Reading an antibody interface on the stress protein CsbD

A histidine stands near the start of a helix in the target, with an aspartate on one side and two glutamates on the other. The site around it also takes in another helical stretch and nearby loops. The target is the general stress protein CsbD from Hyphomicrobiaceae, possibly just one domain of it, and the binder is an antibody Fv. All structures and binding effects here are computed, not measured, and may be mistaken.

Target sequence: MTDNAQAQKNTQTNTASPSGMRGEIEQKWGKFSHQEIRALKDNADLVSQVQSKYSLDHEEAKREVDAFANGRQL

Starting binder: VH: EVQLQQSGPELVKPGASVKVSCKASGYTFTNYAIYWVKQNHGESLEWIAYILPYYDETFYNQKFQGKATVTLDKSSSTAFMHLNSLTSEDSAVYYCARAHRGLDFWGQGTLVTVSA VL: QAVVTQESALTTSPGETVTLTCRSSTGVDASRMTVNWVQEKPDHLFSGLIGVDNYRAPGVPARFSGSLTGDKAVLTITGAQTEDEAIYFCALQHDNVPVFGGGTKLTVL

Computed backbone of the complex, before any changes:
């Protein structure tokens, strides 16, 4: 018979610091604010922001982000 | 040899528009940001905007939104800045500059004179 | 809005060490900010000098160095030369917004 289990969605409303991959961004690239990290849309956006904040060329920024991400997506 | 060659001086009347060009050579154009900078009265500098050519992304100083529009042509390795509705306060020298860990190479500047 | 302040003018002599300073009205935070130093020589000839993490732009002599500590950014010219006579601008950037100082006119006599 059907099981009634609705997956419990736990919405946290009080997150002080980024966690997971976004928390790792804070550790690797200190020029980002928490708000900026939360606003990142995808890995391409991270490349652009790293390029802007560190005045890197695109290839340097992409290499750093690709190595950091190790196949993960934001 | 990295070079940024800007278009020549402009003498225009109030209310006109100008389009300044910045042709890059000696490097891969899409790999580096281009910044636009205004030099007022021969001394003070203001950032106008920058463009990241790889994704064609533009970022503006809020003071220049509505005044300046930055575009590019990847095939000619050229960045452009359009200034509209010019007044005497827009009379200045305008620069493009390449960013690599700072603004390392600059164009020669484009003098814009707005005279009644 | 942040205001970036530099000495308006300094005078030095060949062979002397001179320091130029760059301060923000909101303070300097080396962990969140970058500094870029540029040189303007006569007829609007701009070139980069010192950038992010004290990167020395191509062709810049080793006598130019920078620091970003405490409440200020500093450009140091160790053993100034007559060709160093120029106007020096700093730009302080945080939140992707560069703000230029007013420039320092360096005279080398």
């Amino acid at each position: 018979m059907t099981d009634n289990a609705q997956a419990q969605k736990n919405t946290q409303t009080n997150t002080a610091s980024p966690s997971g991959m976004r928390g790792e961004i804070e550790q690797k690239w200190g020029k980002f604010s928490h708000q900026e990290i939360r606003a990142l849309k995808d890995n391409a956006d991270l490349v652009s922001q790293v390029q802007s904040k560190y005045s890197l060329d695109h290839e340097e920024a992409k290499r750093e982000v690709d190595a950091f991400a190790n196949g993960r997506q934001l | 040899e990295v070079q940024l060659q800007q278009s020549g001086p402009e003498l225009v009347k109030p209310g006109a528009s100008v389009k300044v060009s910045c042709k890059a050579s000696g490097y891969t154009f899409t790999n580096y940001a281009i910044y636009w900078v205004k030099q007022n009265h021969g001394e003070s500098l203001e950032w106008i905007a920058y463009i990241l050519p790889y994704y064609d992304e533009t970022f503006y100083n809020q003071k220049f939104q509505g005044k300046a529009t930055v575009t590019l042509d990847k095939s000619s390795s050229t960045a452009f800045m359009h200034l509209n509705s010019l007044t005497s306060e827009d009379s200045a020298v305008y620069y493009c500059a390449r960013a690599h860990r700072g603004l390392d190479f600059w164009g020669q500047g484009t003098l814009v004179t707005v005279s009644a | 809005q942040a205001v970036v302040t530099q000495e308006s003018a300094l005078t030095t002599s060949p062979g002397e060490t001179v320091t130029l300073t760059c301060r923000s009205s909101t303070g300097v935070d080396a962990s969140r900010m970058t500094v870029n130093w540029v040189q303007e020589k006569p007829d609007h000839l701009f070139s980069g000098l010192i950038g992010v993490d004290n990167y020395r732009a191509p062709g810049v002599p080793a006598r130019f160095s920078g620091s970003l500590t405490g409440d200020k950014a500093v450009l140091t010219i160790t053993g100034a030369q007559t060709e160093d006579e120029a106007i020096y601008f700093c730009a302080l950037q945080h939140d992707n917004v560069p703000v230029f100082g007013g420039g320092t006119k360096l005279t080398v006599l």

Numbering runs sequentially along each chain, not by an antibody scheme, and binder residues are marked VH or VL. The histidine is target H58. Each variant is compared with the parent sequence, meaning the best design up to that point.

We begin with VH N31D, in CDR-H1. The asparagine lies along target D57, H58 and E59, hydrogen bonding to D57 and the backbone of the other two, while its own backbone bonds to target Q51 and H58. Predicted affinity is much lower, and the complex cannot be placed reliably. Aspartate has nearly the same shape, but it cannot donate a side-chain hydrogen bond and brings negative charge to an acidic patch. Both probably matter.

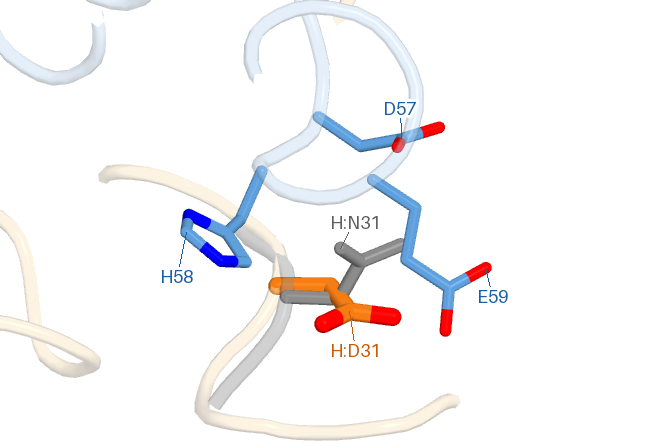
VH N31D beside target D57, H58 and E59, with the old side chain in gray, the new one in orange and target residues in blue. In every panel, a dashed line is a polar contact in that particular model; only those that persist from model to model count as bonds in the text.

The next variant combines VH Y32V, A33N and Y55L. VH Y32 rests against target D57, VH A33 grazes target Q51, and VH Y55 leans on target A44 and H58. The result is a far lower predicted affinity, with no trustworthy binding geometry. Replacing two aromatic rings may remove too much supporting surface, though the three effects cannot be separated.

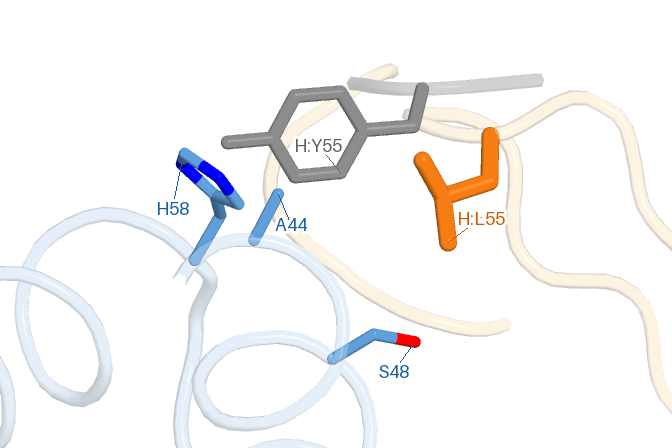
VH Y55L with target A44, S48 and H58.

VH A33I enlarges that alanine near target Q51, while VL R32E reverses the charge of an arginine lying against target K31. Predicted affinity is lower. The isoleucine reaches target Q51 and S52, but VH Y50 loses its hydrogen bond to target S52 and VH L52 leaves target Q51, which suggests crowding. The glutamate finds no lasting partner: an opposite charge near a lysine does not guarantee a salt bridge.

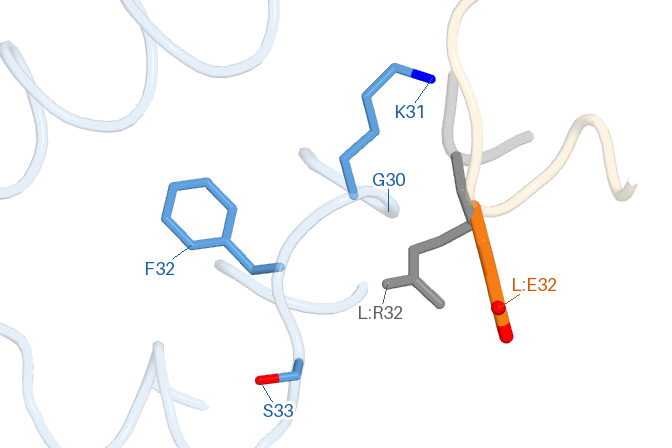
VL R32E with target G30, K31, F32 and S33.

In CDR-H2, VH Y54L replaces a ring that sits against target H58, and VH F59L replaces one that only brushes target Q49. This pair has much lower predicted affinity, and the model settles on no dependable arrangement. Leucine may be a poor substitute for a flat ring beside the histidine, or the phenylalanine may help shape the loop.

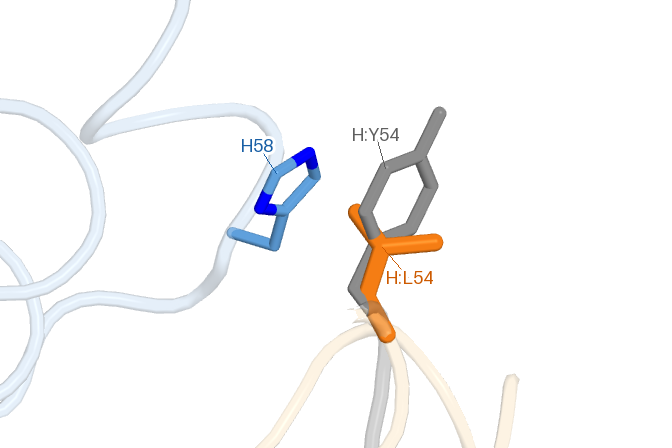
VH Y54L near target H58, with the variant overlaid on the earlier design's pose.

VH E57K changes a CDR-H2 glutamate that hydrogen bonds to target S48 and sits close to the like-charged target D45. Predicted affinity is higher. The lysine keeps the bond to S48 and forms a salt bridge with D45, and VH Y55 gains a hydrogen bond to target H58. Turning repulsion into attraction is the likely explanation, and because the mutation comes alone, the gain can be assigned to it. This variant becomes the parent sequence.

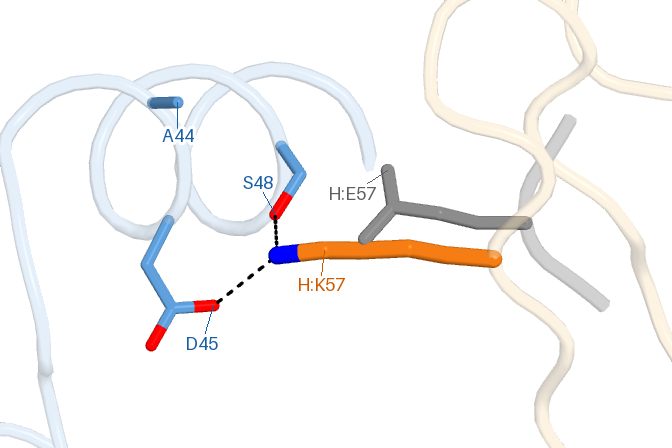
VH E57K with target A44, D45 and S48.

Next come VH Y32L, at the tyrosine against target D57, and VH L52H, at a leucine nestled against target S48 and Q51. Predicted affinity drops sharply, and no credible complex emerges. A polar, rigid histidine may fit badly where leucine meets the helix. Loss of the VH Y32 ring could also be responsible, as it could in the earlier variant with valine there.

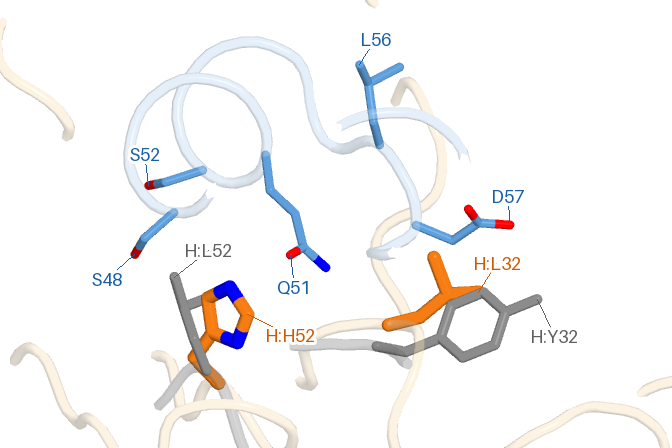
VH L52H and Y32L with target S48, Q51, S52, L56 and D57.

VH H100Y alters a CDR-H3 histidine that touches target D57 in the parent sequence. It comes with VL D95S, at a CDR-L3 aspartate close to target E36. Together they give higher predicted affinity. The tyrosine spreads across target L56, D57 and E60 and hydrogen bonds to E60, while the serine sits lightly by target E36 and K53. Broader contact and relief of charge repulsion are both plausible contributors. Both mutations are carried forward.

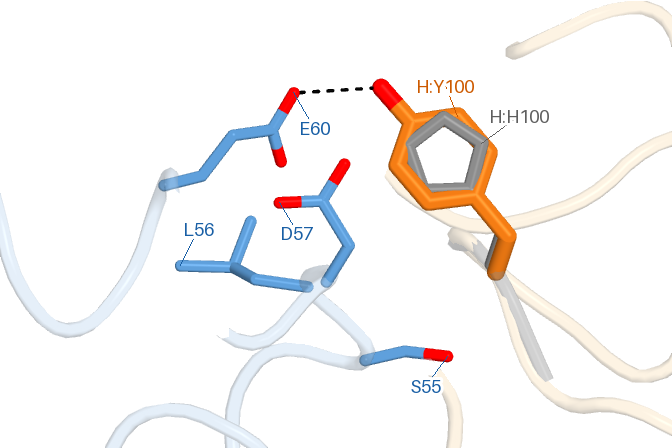
VH H100Y with target S55, L56, D57 and E60.

VL M33H changes a CDR-L1 residue whose backbone hydrogen bonds to target K31. Predicted affinity is essentially unchanged. Histidine makes the same bond, as one might expect when the contact does not use the side chain. The parent sequence keeps its methionine.

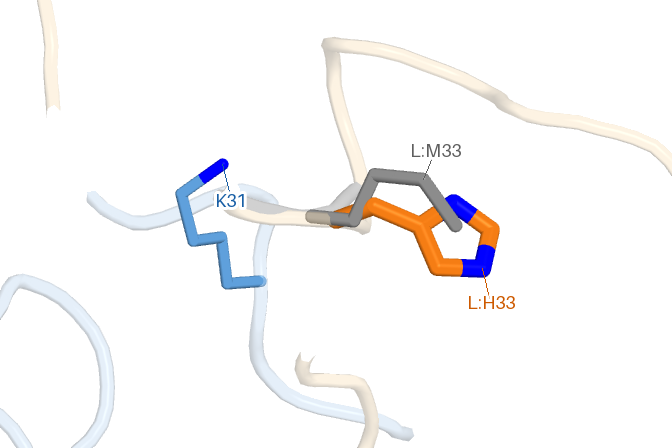
VL M33H with target K31.

VH L52I rearranges the leucine that now lies against target S48, Q51 and S52, and VL V52Y enlarges a CDR-L2 valine that skims target Y54 and S55. For this variant, predicted affinity is lower. The isoleucine retains only Q51, perhaps because branching nearer the backbone changes its reach. The tyrosine meets target K31 and Y54, but VL A30 loses its backbone bond to target K31. New contacts can come at the expense of existing ones.

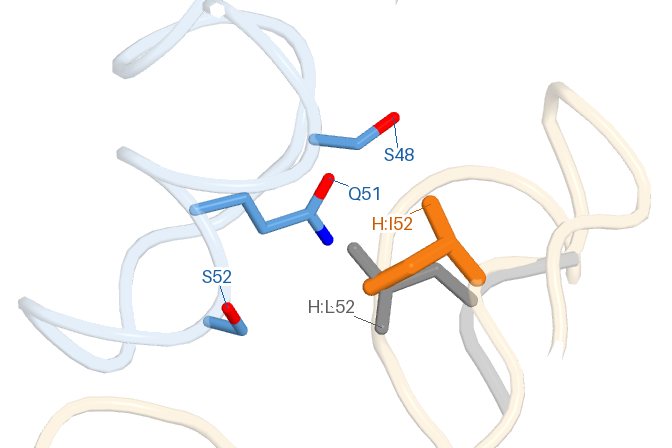
VH L52I with target S48, Q51 and S52.

VH Y54D replaces the ring against target H58, and VH G102N adds a side chain to a CDR-H3 glycine whose backbone bonds to target S55. A large fall in predicted affinity follows. The aspartate still touches H58 and even hydrogen bonds to it. The asparagine, however, makes no persistent contact, and neighbouring VH R101 also loses a backbone bond to target S55. The loop may need glycine's small size or flexibility, although the lost ring could contribute too.

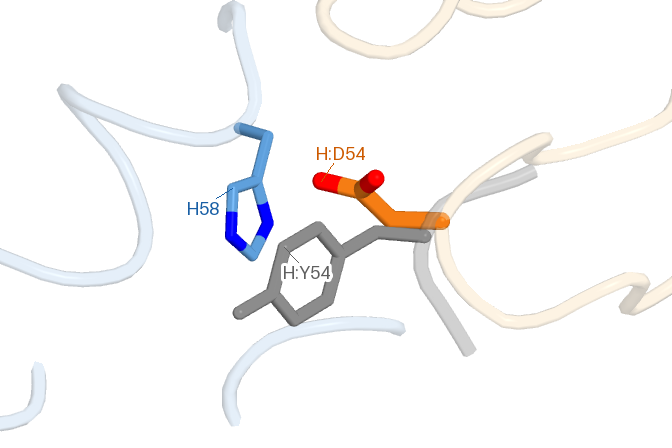
VH Y54D with target H58.

Another variant pairs VH T30R, at a threonine just within reach of target H58, with VH G102Y, at the same glycine by target S55. Predicted affinity is far lower. The arginine does not engage the target. The tyrosine preserves the backbone bond to S55, yet VH N31 loses its contact with target D57 and its bonds to the backbone of target H58 and E59. Either added bulk or a disturbance next to VH N31 could shift the fit.

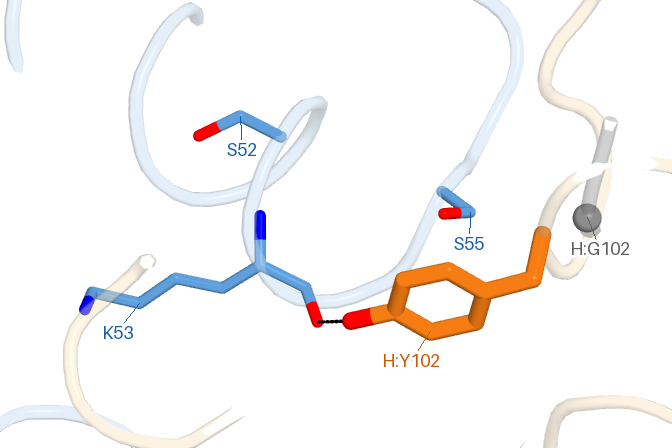
VH G102Y with target S52, K53 and S55.

Three familiar positions change together in VH N31D, VH Y100H and VL M33H. The asparagine bonds along the target H58 and E59 backbone, the tyrosine covers target L56, D57 and E60, and the methionine's backbone holds target K31. The combination leaves predicted affinity much lower. VH D31 keeps its own backbone bonds but loses the side-chain ones and sits near the negative target E59. VH H100 retains only a hydrogen bond to target E60. The single mutations seen earlier point to VH N31D as a major cause and VL M33H as an unlikely one.

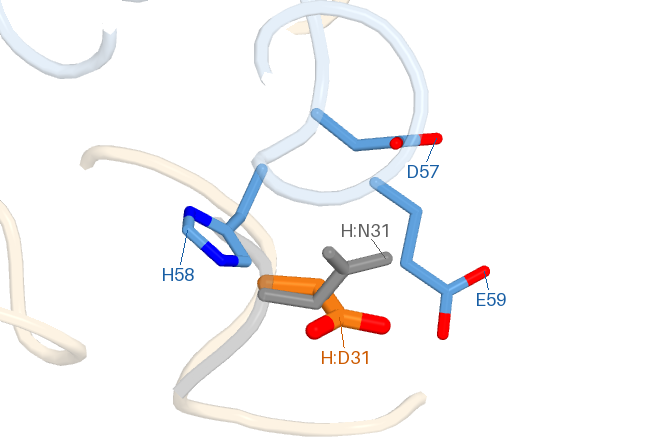
VH N31D with target D57, H58 and E59.

VL V28A, T34L and V52S all fall in the light chain. VL V28 has no regular contact with the target, VL T34 rests against target K31, and VL V52 lightly meets target Y54 and S55. Here predicted affinity is higher. The leucine lies against target Y54 and S55, the serine only grazes Y54, and the alanine stays out of contact. A nonpolar side chain beside the target's aromatic ring is an appealing explanation, perhaps with the smaller serine making room, but no mutation is isolated. All three enter the parent sequence.

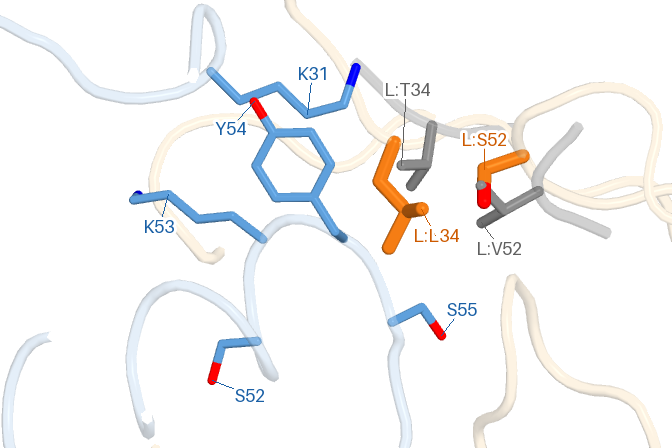
VL T34L and V52S with target K31, S52, K53, Y54 and S55.

VH Y55F removes the hydroxyl from a tyrosine that now contacts target V47, S48 and H58 and hydrogen bonds to H58. VL L34G strips away the leucine side chain beside target Y54 and S55. The pair lowers predicted affinity. Phenylalanine keeps the ring contacts and adds target A44, but cannot make the hydrogen bond, and glycine leaves just a faint contact with target K31. Either loss could account for the decline.

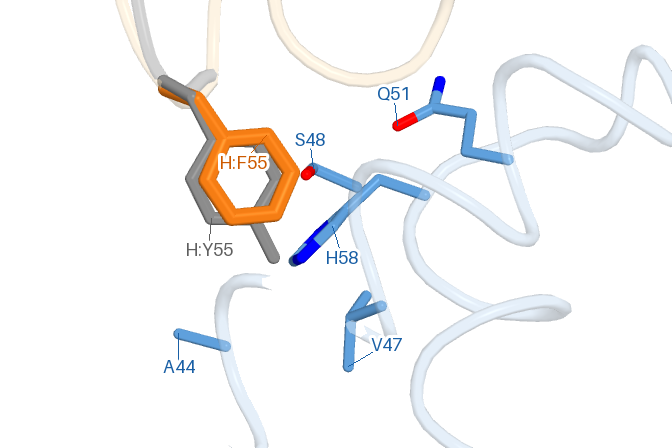
VH Y55F with target A44, V47, S48, Q51 and H58.

VH N31L replaces the asparagine bonded along target D57, H58 and E59, and VH Y54T replaces the ring against target H58. Predicted affinity is lower than for the parent sequence. Leucine keeps the backbone bonds and touches E59, while threonine still reaches H58. The side-chain hydrogen bonds of VH N31 are gone, a likely cost. The decline is milder than with aspartate there, which fits an added penalty for negative charge, though the accompanying mutations differ.

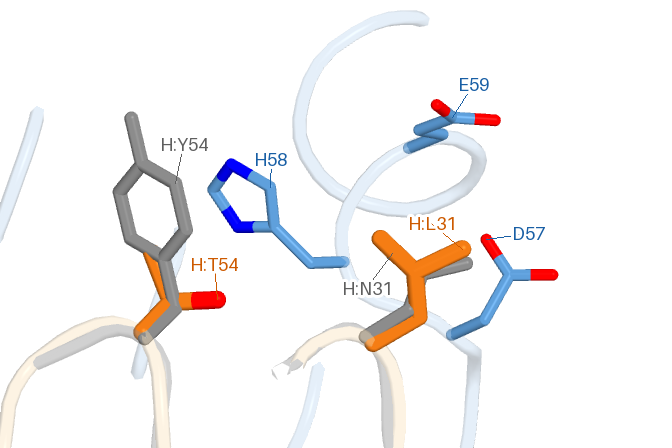
VH N31L and Y54T with target D57, H58 and E59.

The best design overall carries VH E57K and H100Y with VL V28A, T34L, V52S and D95S. Its predicted affinity is much higher than that of the starting binder, and its interface is modelled with confidence.

Final binder: VH: EVQLQQSGPELVKPGASVKVSCKASGYTFTNYAIYWVKQNHGESLEWIAYILPYYDKTFYNQKFQGKATVTLDKSSSTAFMHLNSLTSEDSAVYYCARAYRGLDFWGQGTLVTVSA VL: QAVVTQESALTTSPGETVTLTCRSSTGADASRMLVNWVQEKPDHLFSGLIGSDNYRAPGVPARFSGSLTGDKAVLTITGAQTEDEAIYFCALQHSNVPVFGGGTKLTVL

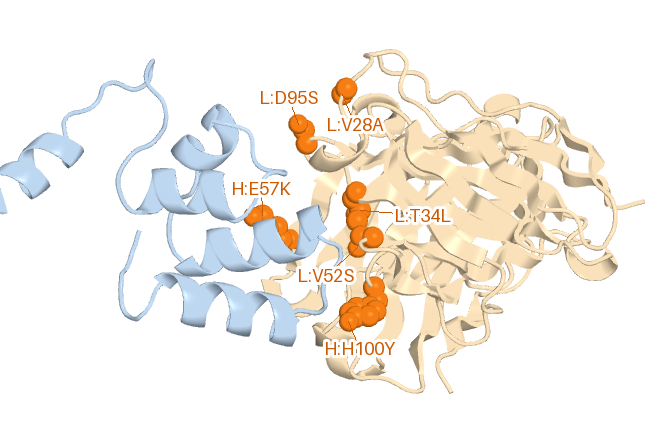
The whole final complex, with the target in pale blue, the binder in pale orange and side chains that differ from the start as orange spheres.

For this target, the predictions favor a neutral hydrogen-bond donor at VH 31, where asparagine fits the target D57 to E59 stretch, and a positive side chain at VH 57 facing target D45. These have the cleanest support, from single mutations. Evidence from combined mutations favors tyrosines at VH 32, 54, 55 and 100 around target L56 to E60, leucine at VH 52 against the helix, glycine at VH 102 by target S55, and leucine at VL 34 beside target Y54. The modelled interface also includes a salt bridge from VH R101 to target E60 and hydrogen bonds from VH Y50, VL Q93 and VL N96 to the helix, none tested by mutation. VL 33 contacts the target through its backbone and accepts methionine or histidine.

The predictions argue against negative charge facing the target's acidic residues, at VH 31 and 57 and probably VL 95. More tentatively, they also discourage replacing the rings around target D57 and H58 with smaller side chains, or adding bulk at VH 33 and 102.